The starting design was a 75-residue helical minibinder, modelled against a thioredoxin-dependent peroxiredoxin from Thermoprotei. Peroxiredoxins are enzymes that break down peroxides by means of a reactive cysteine. Structures and binding outcomes alike were computed, not measured, so experiments might show something different.

Target sequence: MQCVEEGSLAPDFELADQDGKIFRLSSMRGKYVVLYFYPKAMTRGCTIEAIEFRDSYQKILSLGAVVVGVSKDSIDSIKKFSQKYGLPFTLLSDPEGVVIKQYCVQGPFGLARRVTFLIDDKGIVRKKWNKVNPLGHAMEVIKEIEALRGG
Starting binder sequence: DEEEEERFIREFRAILAEADDEEEFNERTYRLFVRLLAEFPSERFLGRHLALFRALDEDEYARRLEREFRRRHGR

In silico complex, binder last:
Amino acid sequence: MQCVEEGSLAPDFELADQDGKIFRLSSMRGKYVVLYFYPKAMTRGCTIEAIEFRDSYQKILSLGAVVVGVSKDSIDSIKKFSQKYGLPFTLLSDPEGVVIKQYCVQGPFGLARRVTFLIDDKGIVRKKWNKVNPLGHAMEVIKEIEALRGG
Amino acid sequence: DEEEEERFIREFRAILAEADDEEEFNERTYRLFVRLLAEFPSERFLGRHLALFRALDEDEYARRLEREFRRRHGR
Repeated sequence: MQCVEEGSLAPDFELADQDGKIFRLSSMRGKYVVLYFYPKAMTRGCTIEAIEFRDSYQKILSLGAVVVGVSKDSIDSIKKFSQKYGLPFTLLSDPEGVVIKQYCVQGPFGLARRVTFLIDDKGIVRKKWNKVNPLGHAMEVIKEIEALRGG
Repeated sequence: DEEEEERFIREFRAILAEADDEEEFNERTYRLFVRLLAEFPSERFLGRHLALFRALDEDEYARRLEREFRRRHGR
């Protein structure tokens, strides 16, 4: 299986979001997608990462991008996570790890590693952060989107 | 060891489904790891479990697990 790399078309998928609604990646054509994978809702690093995306989300939206988070957590768990921290963006549940495996981001015990893909308005992966530090990551993503759109 | 892996995965999946917050998840996961390492004390198994806590940015739990393993198994 080829891993997802910069310059390739992001593999399409469907997953349920925190409200049980089906999300399909290919429906997002016309927008940039910040597709980020994280190990487990409610843990320290995952919470920091989500809060920083939350606090930056109006800026991300103004640049024509949306944030979409993926983990093995159940729908109920990502709903609780979203509600507790007021997360305005989409969280997706991959309890069987199918998309996590498809994107080659499996970590210990099948949980997702902390990896972020920036996908452009045509579905092409423009940037992959293969080992994310939660602190400051939202700003890294914003700078990359600005460079791509401003250049 | 394959049977042990299966049992661990089942118990871990239960924690994933049931735990409501990070402290509950971390404590239940820690207790599960200590129990299984007491039954199957190996450096390789320890290393795998430490990797999980480190991947979750839970370095304090990783250090706690390693200290408990060493205390119990004379390492």

The binder's first three helices supplied most of the interface. On helix 1, Phe8 and Phe12 lay against target Phe109, with Phe12 also reaching target Leu111, and Leu16 touched target Lys40 and Leu111. Asp20, in the loop that followed, formed a salt bridge with target Lys80. On helix 2, Glu22 met target Thr43, Phe25 met Lys40 and Phe33 met Phe109. On helix 3, Arg48, His49 and Leu52 gathered around target Phe109, Leu52 and Ala55 touched Pro108, and Leu56 covered Pro39. In the next loop, Asp57 sat against target Gly45 and formed a salt bridge with Arg114.

The first mutant combined the substitutions Phe25 to Leu, Arg48 to Met and Asp57 to Asn. It was predicted to bind more weakly than the starting design, which remained the incumbent. Phe25 had covered target Lys40, Arg48 had lain on Phe109, and Asp57 had paired with Arg114. The mutant's pose was too uncertain to show what replaced these contacts. Asn carries no charge, so loss of the salt bridge may have contributed, but the three substitutions were not separated.

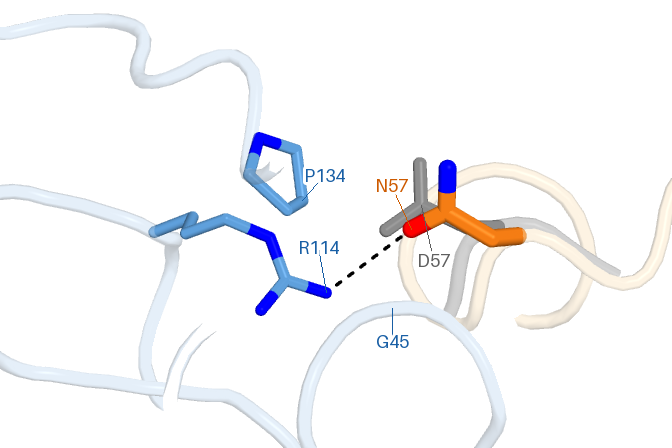
Close-up of Asp57 to Asn, with the old side chain in gray, the new one in orange and target residues Gly45, Arg114 and Pro134 in blue. The close-ups each come from a single predicted structure, whose polar contacts are dashed; a bond that most other predictions lack is treated as absent in the text.

In the next mutant, Phe8 became Val, Leu56 became Glu and Asp57 became Ser. Predicted binding was again weaker, and the incumbent stood. The substitutions affected Phe8 on target Phe109, Leu56 on Pro39, and the Asp57 salt bridge with Arg114. No reliable placement was obtained for the new side chains. A plausible reading is that a charged Glu suited the greasy contact with Pro39 poorly, while uncharged Ser could not pair with Arg114.

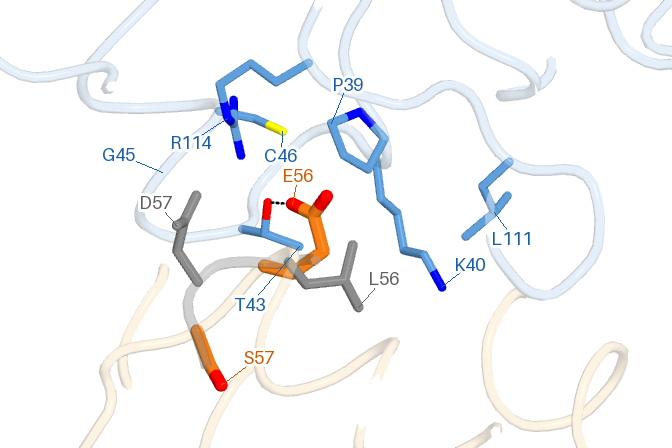
Close-up of Leu56 to Glu and Asp57 to Ser, with target residues Pro39, Lys40, Thr43, Gly45, Cys46, Leu111 and Arg114.

Two helix 1 substitutions followed, Ile9 to Ala and Leu16 to Phe. This mutant was predicted to bind more tightly and became the incumbent. Position 9 had no steady target contact before or after. Leu16 had touched target Lys40 and Leu111; Phe16 kept both and added Lys72 and Asp73. The larger aromatic side chain probably covered more of the target. The backbone of Asp57 also gained a hydrogen bond to target Arg44.

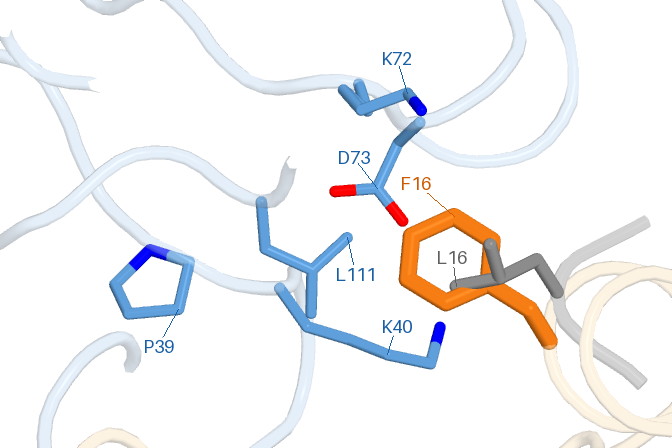
Close-up of Leu16 to Phe, with target residues Pro39, Lys40, Lys72, Asp73 and Leu111.

Leu52 to Ala on helix 3 was then paired with Glu60 to Gly on helix 4. The pair was predicted to bind more weakly than the incumbent, which was kept. Leu52 had touched target Pro108 and Phe109, whereas Ala52 held only Phe109; position 60 had no steady contact in either form. The shorter side chain probably left Pro108 less covered. Phe12 gained contact with Leu111, but the hydrogen bond from the Asp57 backbone to Arg44 disappeared.

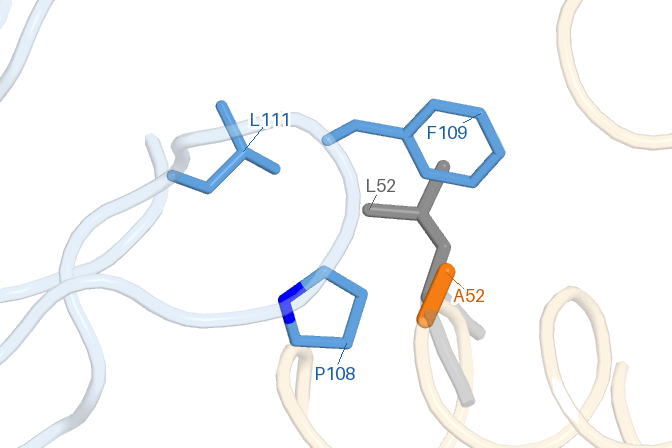
Close-up of Leu52 to Ala, with target residues Pro108, Phe109 and Leu111.

Another helix 3 mutant carried His49 to Met, Ala51 to Gly and Leu52 to Ala. Its predicted binding was weaker, leaving the incumbent in place. Met49 stayed on target Phe109, as His49 had, but Gly51 kept only a trace of Ala51's contact with Pro108, and Ala52 lost Pro108 altogether. Ala55 also came away from Pro108, and the Asp57 backbone lost its bond to Arg44. Phe12 again gained Leu111. Thinner cover over Pro108 is the likeliest explanation, though no single substitution can be blamed.

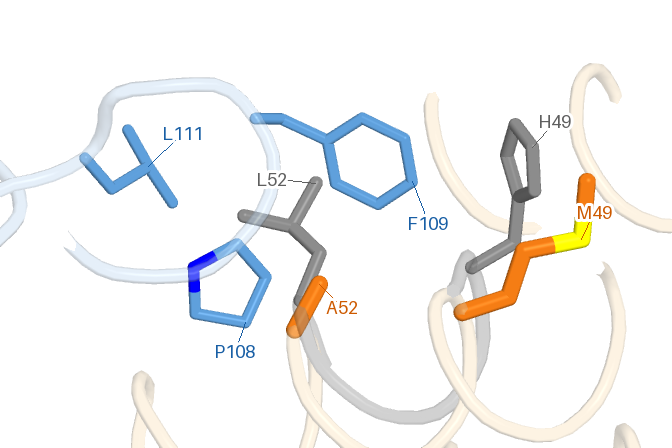
Close-up of Leu52 to Ala and His49 to Met, with target residues Pro108, Phe109 and Leu111.

Arg13 to Asp and Ala55 to Thr were tested together next. Predicted binding was essentially unchanged, and the incumbent was retained. Position 13, on helix 1, made no steady contact with either residue. On helix 3, Thr55 kept Ala55's contact with target Pro108 and added Pro39, while the Asp57 backbone lost its hydrogen bond to Arg44. The gain and the loss may have offset each other.

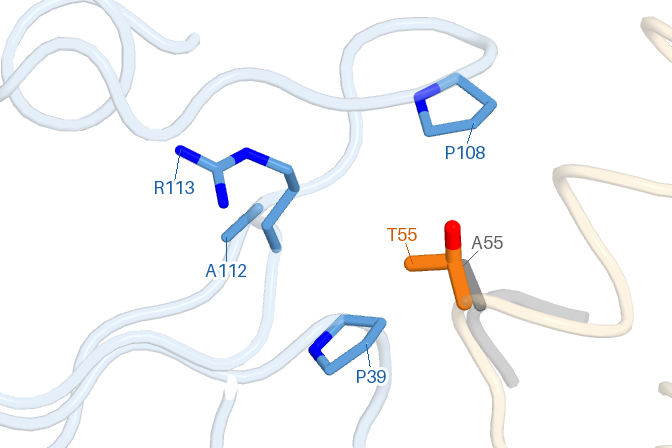
Close-up of Ala55 to Thr, with target residues Pro39, Pro108, Ala112 and Arg113.

Ala19 to His and Glu22 to Ala altered the region where helix 1 gives way to helix 2. This mutant, too, was predicted to bind about as well as the incumbent, which did not change. His19 made only marginal contact with target Lys40, where Ala19 had made none. Glu22 had touched Thr43 and Arg44, its side chain hydrogen-bonding to the Arg44 backbone; Ala22 kept only Thr43. Phe12 also lost Phe109. The contacts alone would suggest a loss, so they do not explain the level result.

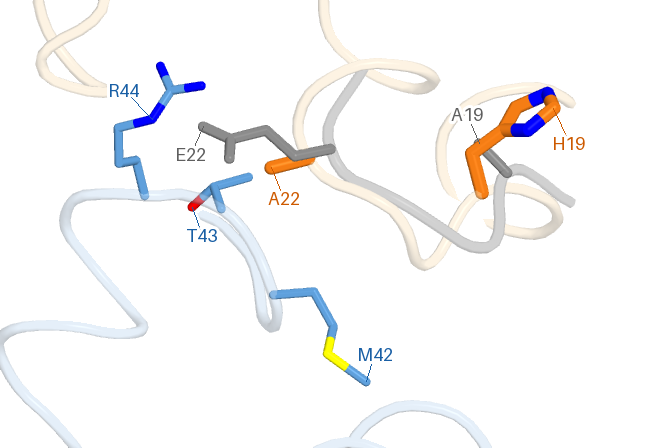
Close-up of Glu22 to Ala and Ala19 to His, with target residues Met42, Thr43 and Arg44.

The following mutant joined Phe16 to His, Leu56 to Ile and Asp57 to Asn. It was predicted to bind far more weakly, so the incumbent held. Phe16 had spanned target Lys40, Lys72, Asp73 and Leu111; Leu56 had covered Pro39; Asp57 had paired with Arg114 and bonded to Arg44 through its backbone. The model gave no dependable view of the replacements. His is smaller and more polar than Phe, and Asn lacks Asp's charge, so both may have hurt.

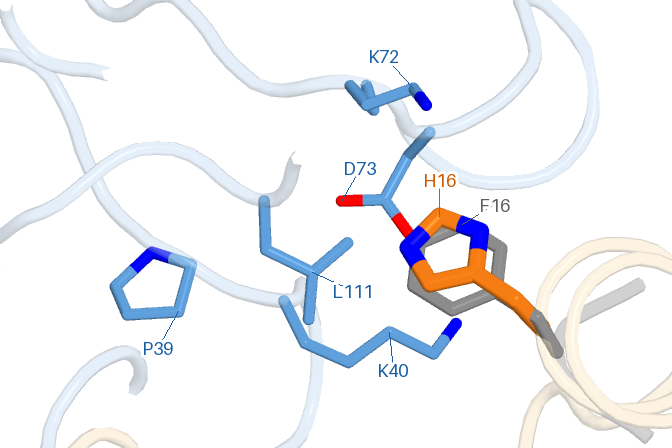
Close-up of Phe16 to His, with target residues Pro39, Lys40, Lys72, Asp73 and Leu111.

Phe8 to Leu, His49 to Met and Glu68 to Asp made up the next mutant. Stronger binding was predicted, and it became the incumbent. Phe8 had lost its steady contact in the preceding incumbent, while Leu8 rested on target Phe109. Met49 touched Phe109 only slightly, less than His49 had, and position 68 on helix 4 met nothing in either form. The recovered nonpolar contact at position 8 may have helped, but the three were not tested apart.

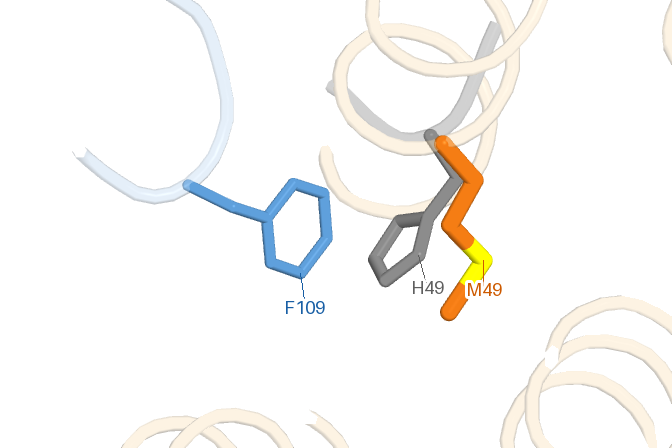
Close-up of His49 to Met, with target residue Phe109.

Two neighboring loop substitutions came next, Asp57 to Glu and Glu58 to Gln. The mutant was predicted to bind more tightly than the incumbent and replaced it. Glu57 kept the salt bridge with target Arg114, and its backbone hydrogen-bonded to Arg44. Glu58 had formed a salt bridge with Arg44, which uncharged Gln58 gave up. Retaining the acid at position 57 was probably useful, although the pair does not show which change brought the gain.

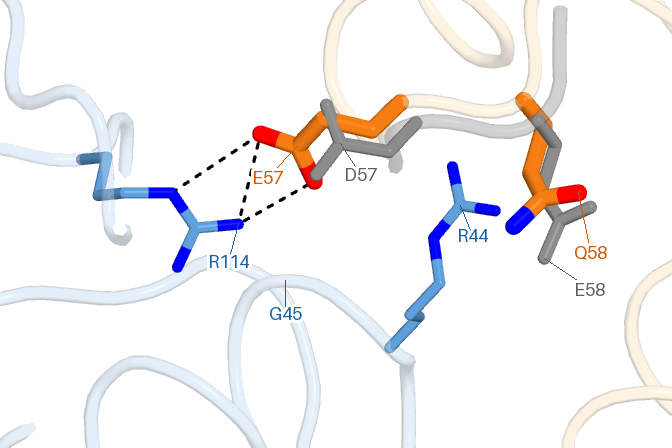
Close-up of Asp57 to Glu and Glu58 to Gln, with target residues Arg44, Gly45 and Arg114.

Arg13 to Asp and Ala55 to Thr were then retried on this new background. Here the mutant was predicted to bind far more weakly, and the incumbent stayed. The binder adopted a different pose, in which Asp13 formed a salt bridge with target Arg114 and Thr55 moved from Pro108 to Lys40. The changed pose may account for the drop, but not for why the same pair had been neutral earlier.

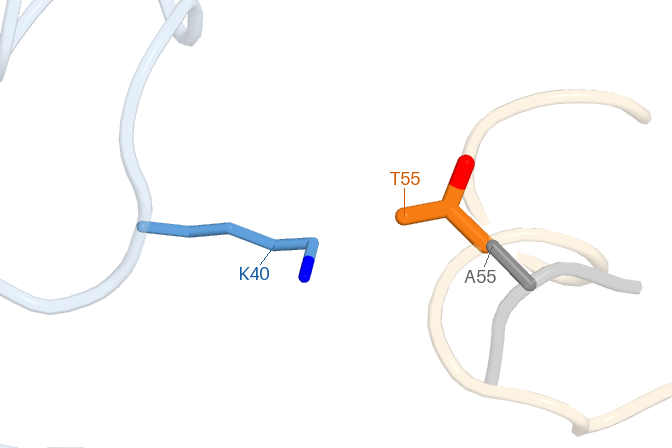
Close-up of Ala55 to Thr, the old binder laid onto the new pose, with target residue Lys40.

Ala51 to Gly and Leu52 to Ala returned without a change at position 49. Predicted binding was far weaker, and the incumbent was unchanged. Gly51 only grazed target Pro108, and Ala52 kept Phe109 but not Pro108. Glu22 lost its contact with Arg44, while the Phe16 backbone gained a hydrogen bond to Lys40 and Leu56 reached Leu111. Reduced nonpolar cover over Pro108 again seems the likely cause, shared between two shortened side chains.

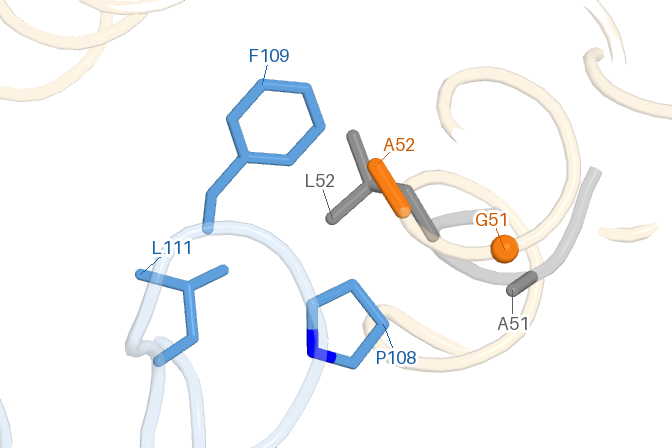
Close-up of Leu52 to Ala and Ala51 to Gly, with target residues Pro108, Phe109 and Leu111.

Glu18 to Arg, Glu22 to Ala and Gln58 to Glu formed the next mutant. It was predicted to match the incumbent, which was kept. Arg18 had no steady contact, like Glu18 before it. Ala22 held target Thr43 but lost Arg44, while Glu58 restored a salt bridge with Arg44. The Phe16 backbone gained a bond to Lys40, and Leu56 gained Thr43. These gains may have balanced the loss at position 22.

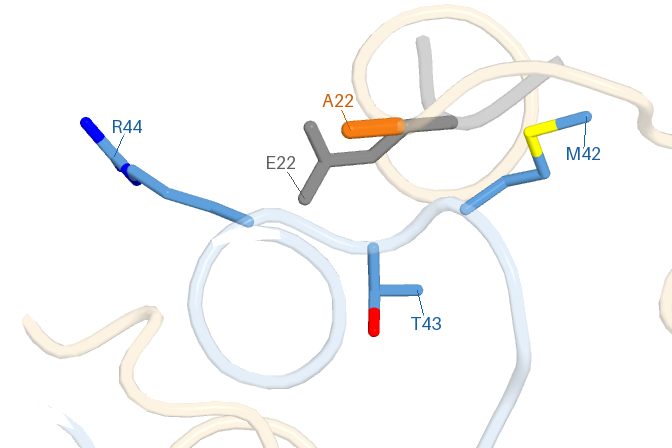
Close-up of Glu22 to Ala, with target residues Met42, Thr43 and Arg44.

Leu8 to Arg was combined with Glu22 to Asn. The result was a mutant predicted to bind far more weakly, and the incumbent remained. Leu8 had lain on target Phe109, and Glu22 had touched Thr43 and Arg44. The mutant's own contacts could not be read with confidence. A charged Arg was probably a poor substitute for Leu beside Phe109, though the share due to Asn22 is unknown.

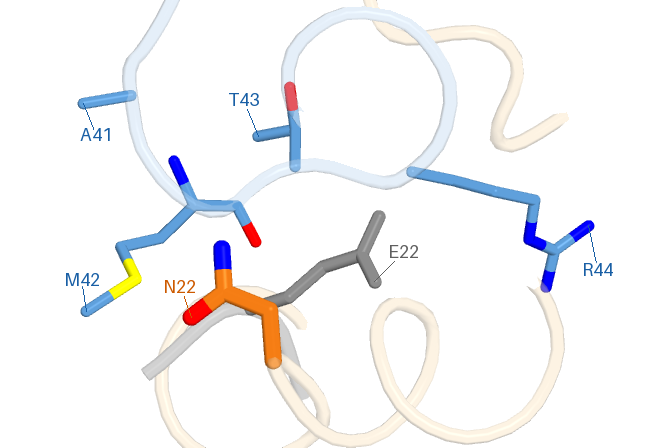
Close-up of Glu22 to Asn, with target residues Ala41, Met42, Thr43 and Arg44.

A gentler-looking set followed: Leu8 to Ile, Ala19 to Gln and Phe25 to Tyr. Even so, predicted binding was far weaker, and the incumbent was not displaced. Ile8 still met target Phe109, Gln19 still brushed Lys40, and Tyr25 still covered Lys40. The contacts therefore do not explain the fall.

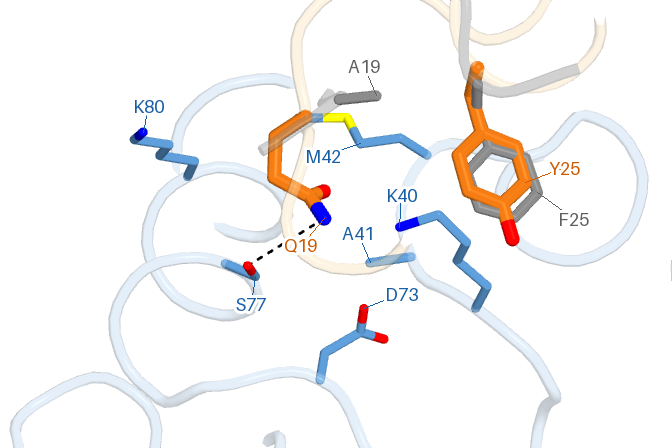
Close-up of Ala19 to Gln and Phe25 to Tyr, the old binder laid onto the new pose, with target residues Lys40, Ala41, Met42, Asp73, Ser77 and Lys80.

Leu56 to Lys and Glu57 to Met changed the end of helix 3 and the adjoining loop. The mutant was predicted to bind far more weakly and was not carried forward. Leu56 had covered target Pro39, and Glu57 had paired with Arg114 while its backbone bonded to Arg44. What the new residues touched remained unclear. Met cannot form a salt bridge, and a charged Lys probably suited Pro39 less well than Leu.

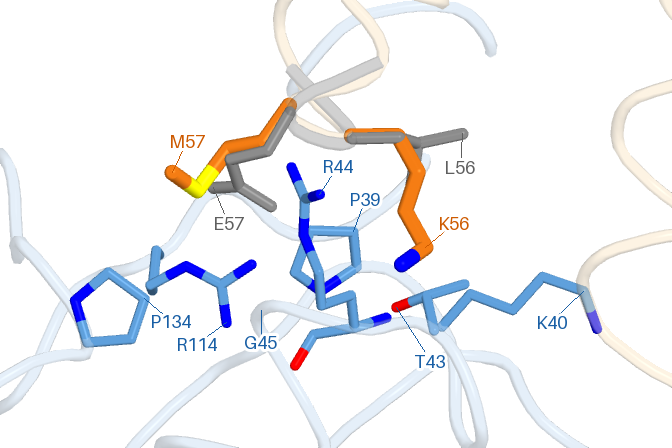
Close-up of Leu56 to Lys and Glu57 to Met, the variant laid onto the earlier design's pose, with target residues Pro39, Lys40, Thr43, Arg44, Gly45, Arg114 and Pro134.

The best design overall was therefore the mutant that introduced Glu57 and Gln58, which also carried Ala9, Phe16, Leu8, Met49 and Asp68. It was predicted to bind far more tightly than the starting design.

Final binder sequence: DEEEEERLAREFRAIFAEADDEEEFNERTYRLFVRLLAEFPSERFLGRMLALFRALEQDEYARRLERDFRRRHGR

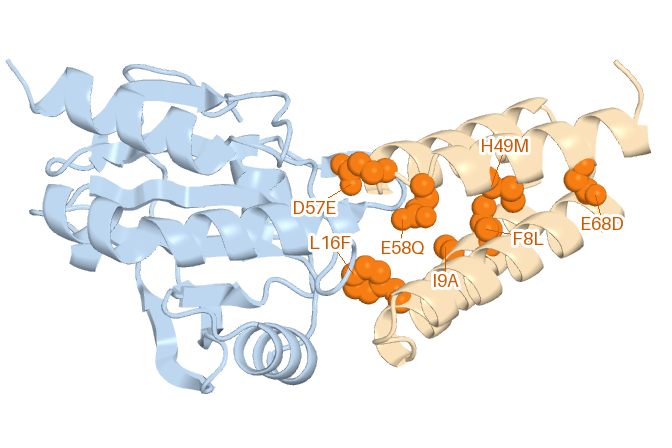
The whole final complex, with the target in pale blue, the binder in pale orange and the side chains that differ from the start as orange spheres.

Taken together, the predictions favored a binder that laid nonpolar side chains over target Pro108, Phe109 and Leu111 and set an acid against Arg114. Phe16 had the clearest support, since its partner substitution touched nothing; a large aromatic there spanned Lys40, Lys72, Asp73 and Leu111. Leu52 was also well supported: Ala weakened predicted binding in every combination tried, each time losing Pro108. Ala51 seemed preferable to Gly, though Gly was tested only alongside Ala52.

At position 57 an acid was favored, with Asn, Ser and Met appearing only in weaker mutants, always in company. Leu56 was best left as Leu over Pro39, with the same reservation. Leu suited position 8, where Val, Ile and Arg all featured in weaker combinations, and Phe25 was safer than Leu or Tyr. Phe12 and Phe33 contacted Phe109 in the final model but were never varied.

Other positions were more forgiving or less certain. Ala22 was tolerated twice despite losing Arg44, and position 58 accepted Gln or Glu. Thr55 with Asp13 was neutral on one background and harmful on another, so Ala55 was the safer choice. The main things to avoid were charge facing Pro39 or Phe109, shortened side chains over Pro108, and loss of the acid facing Arg114.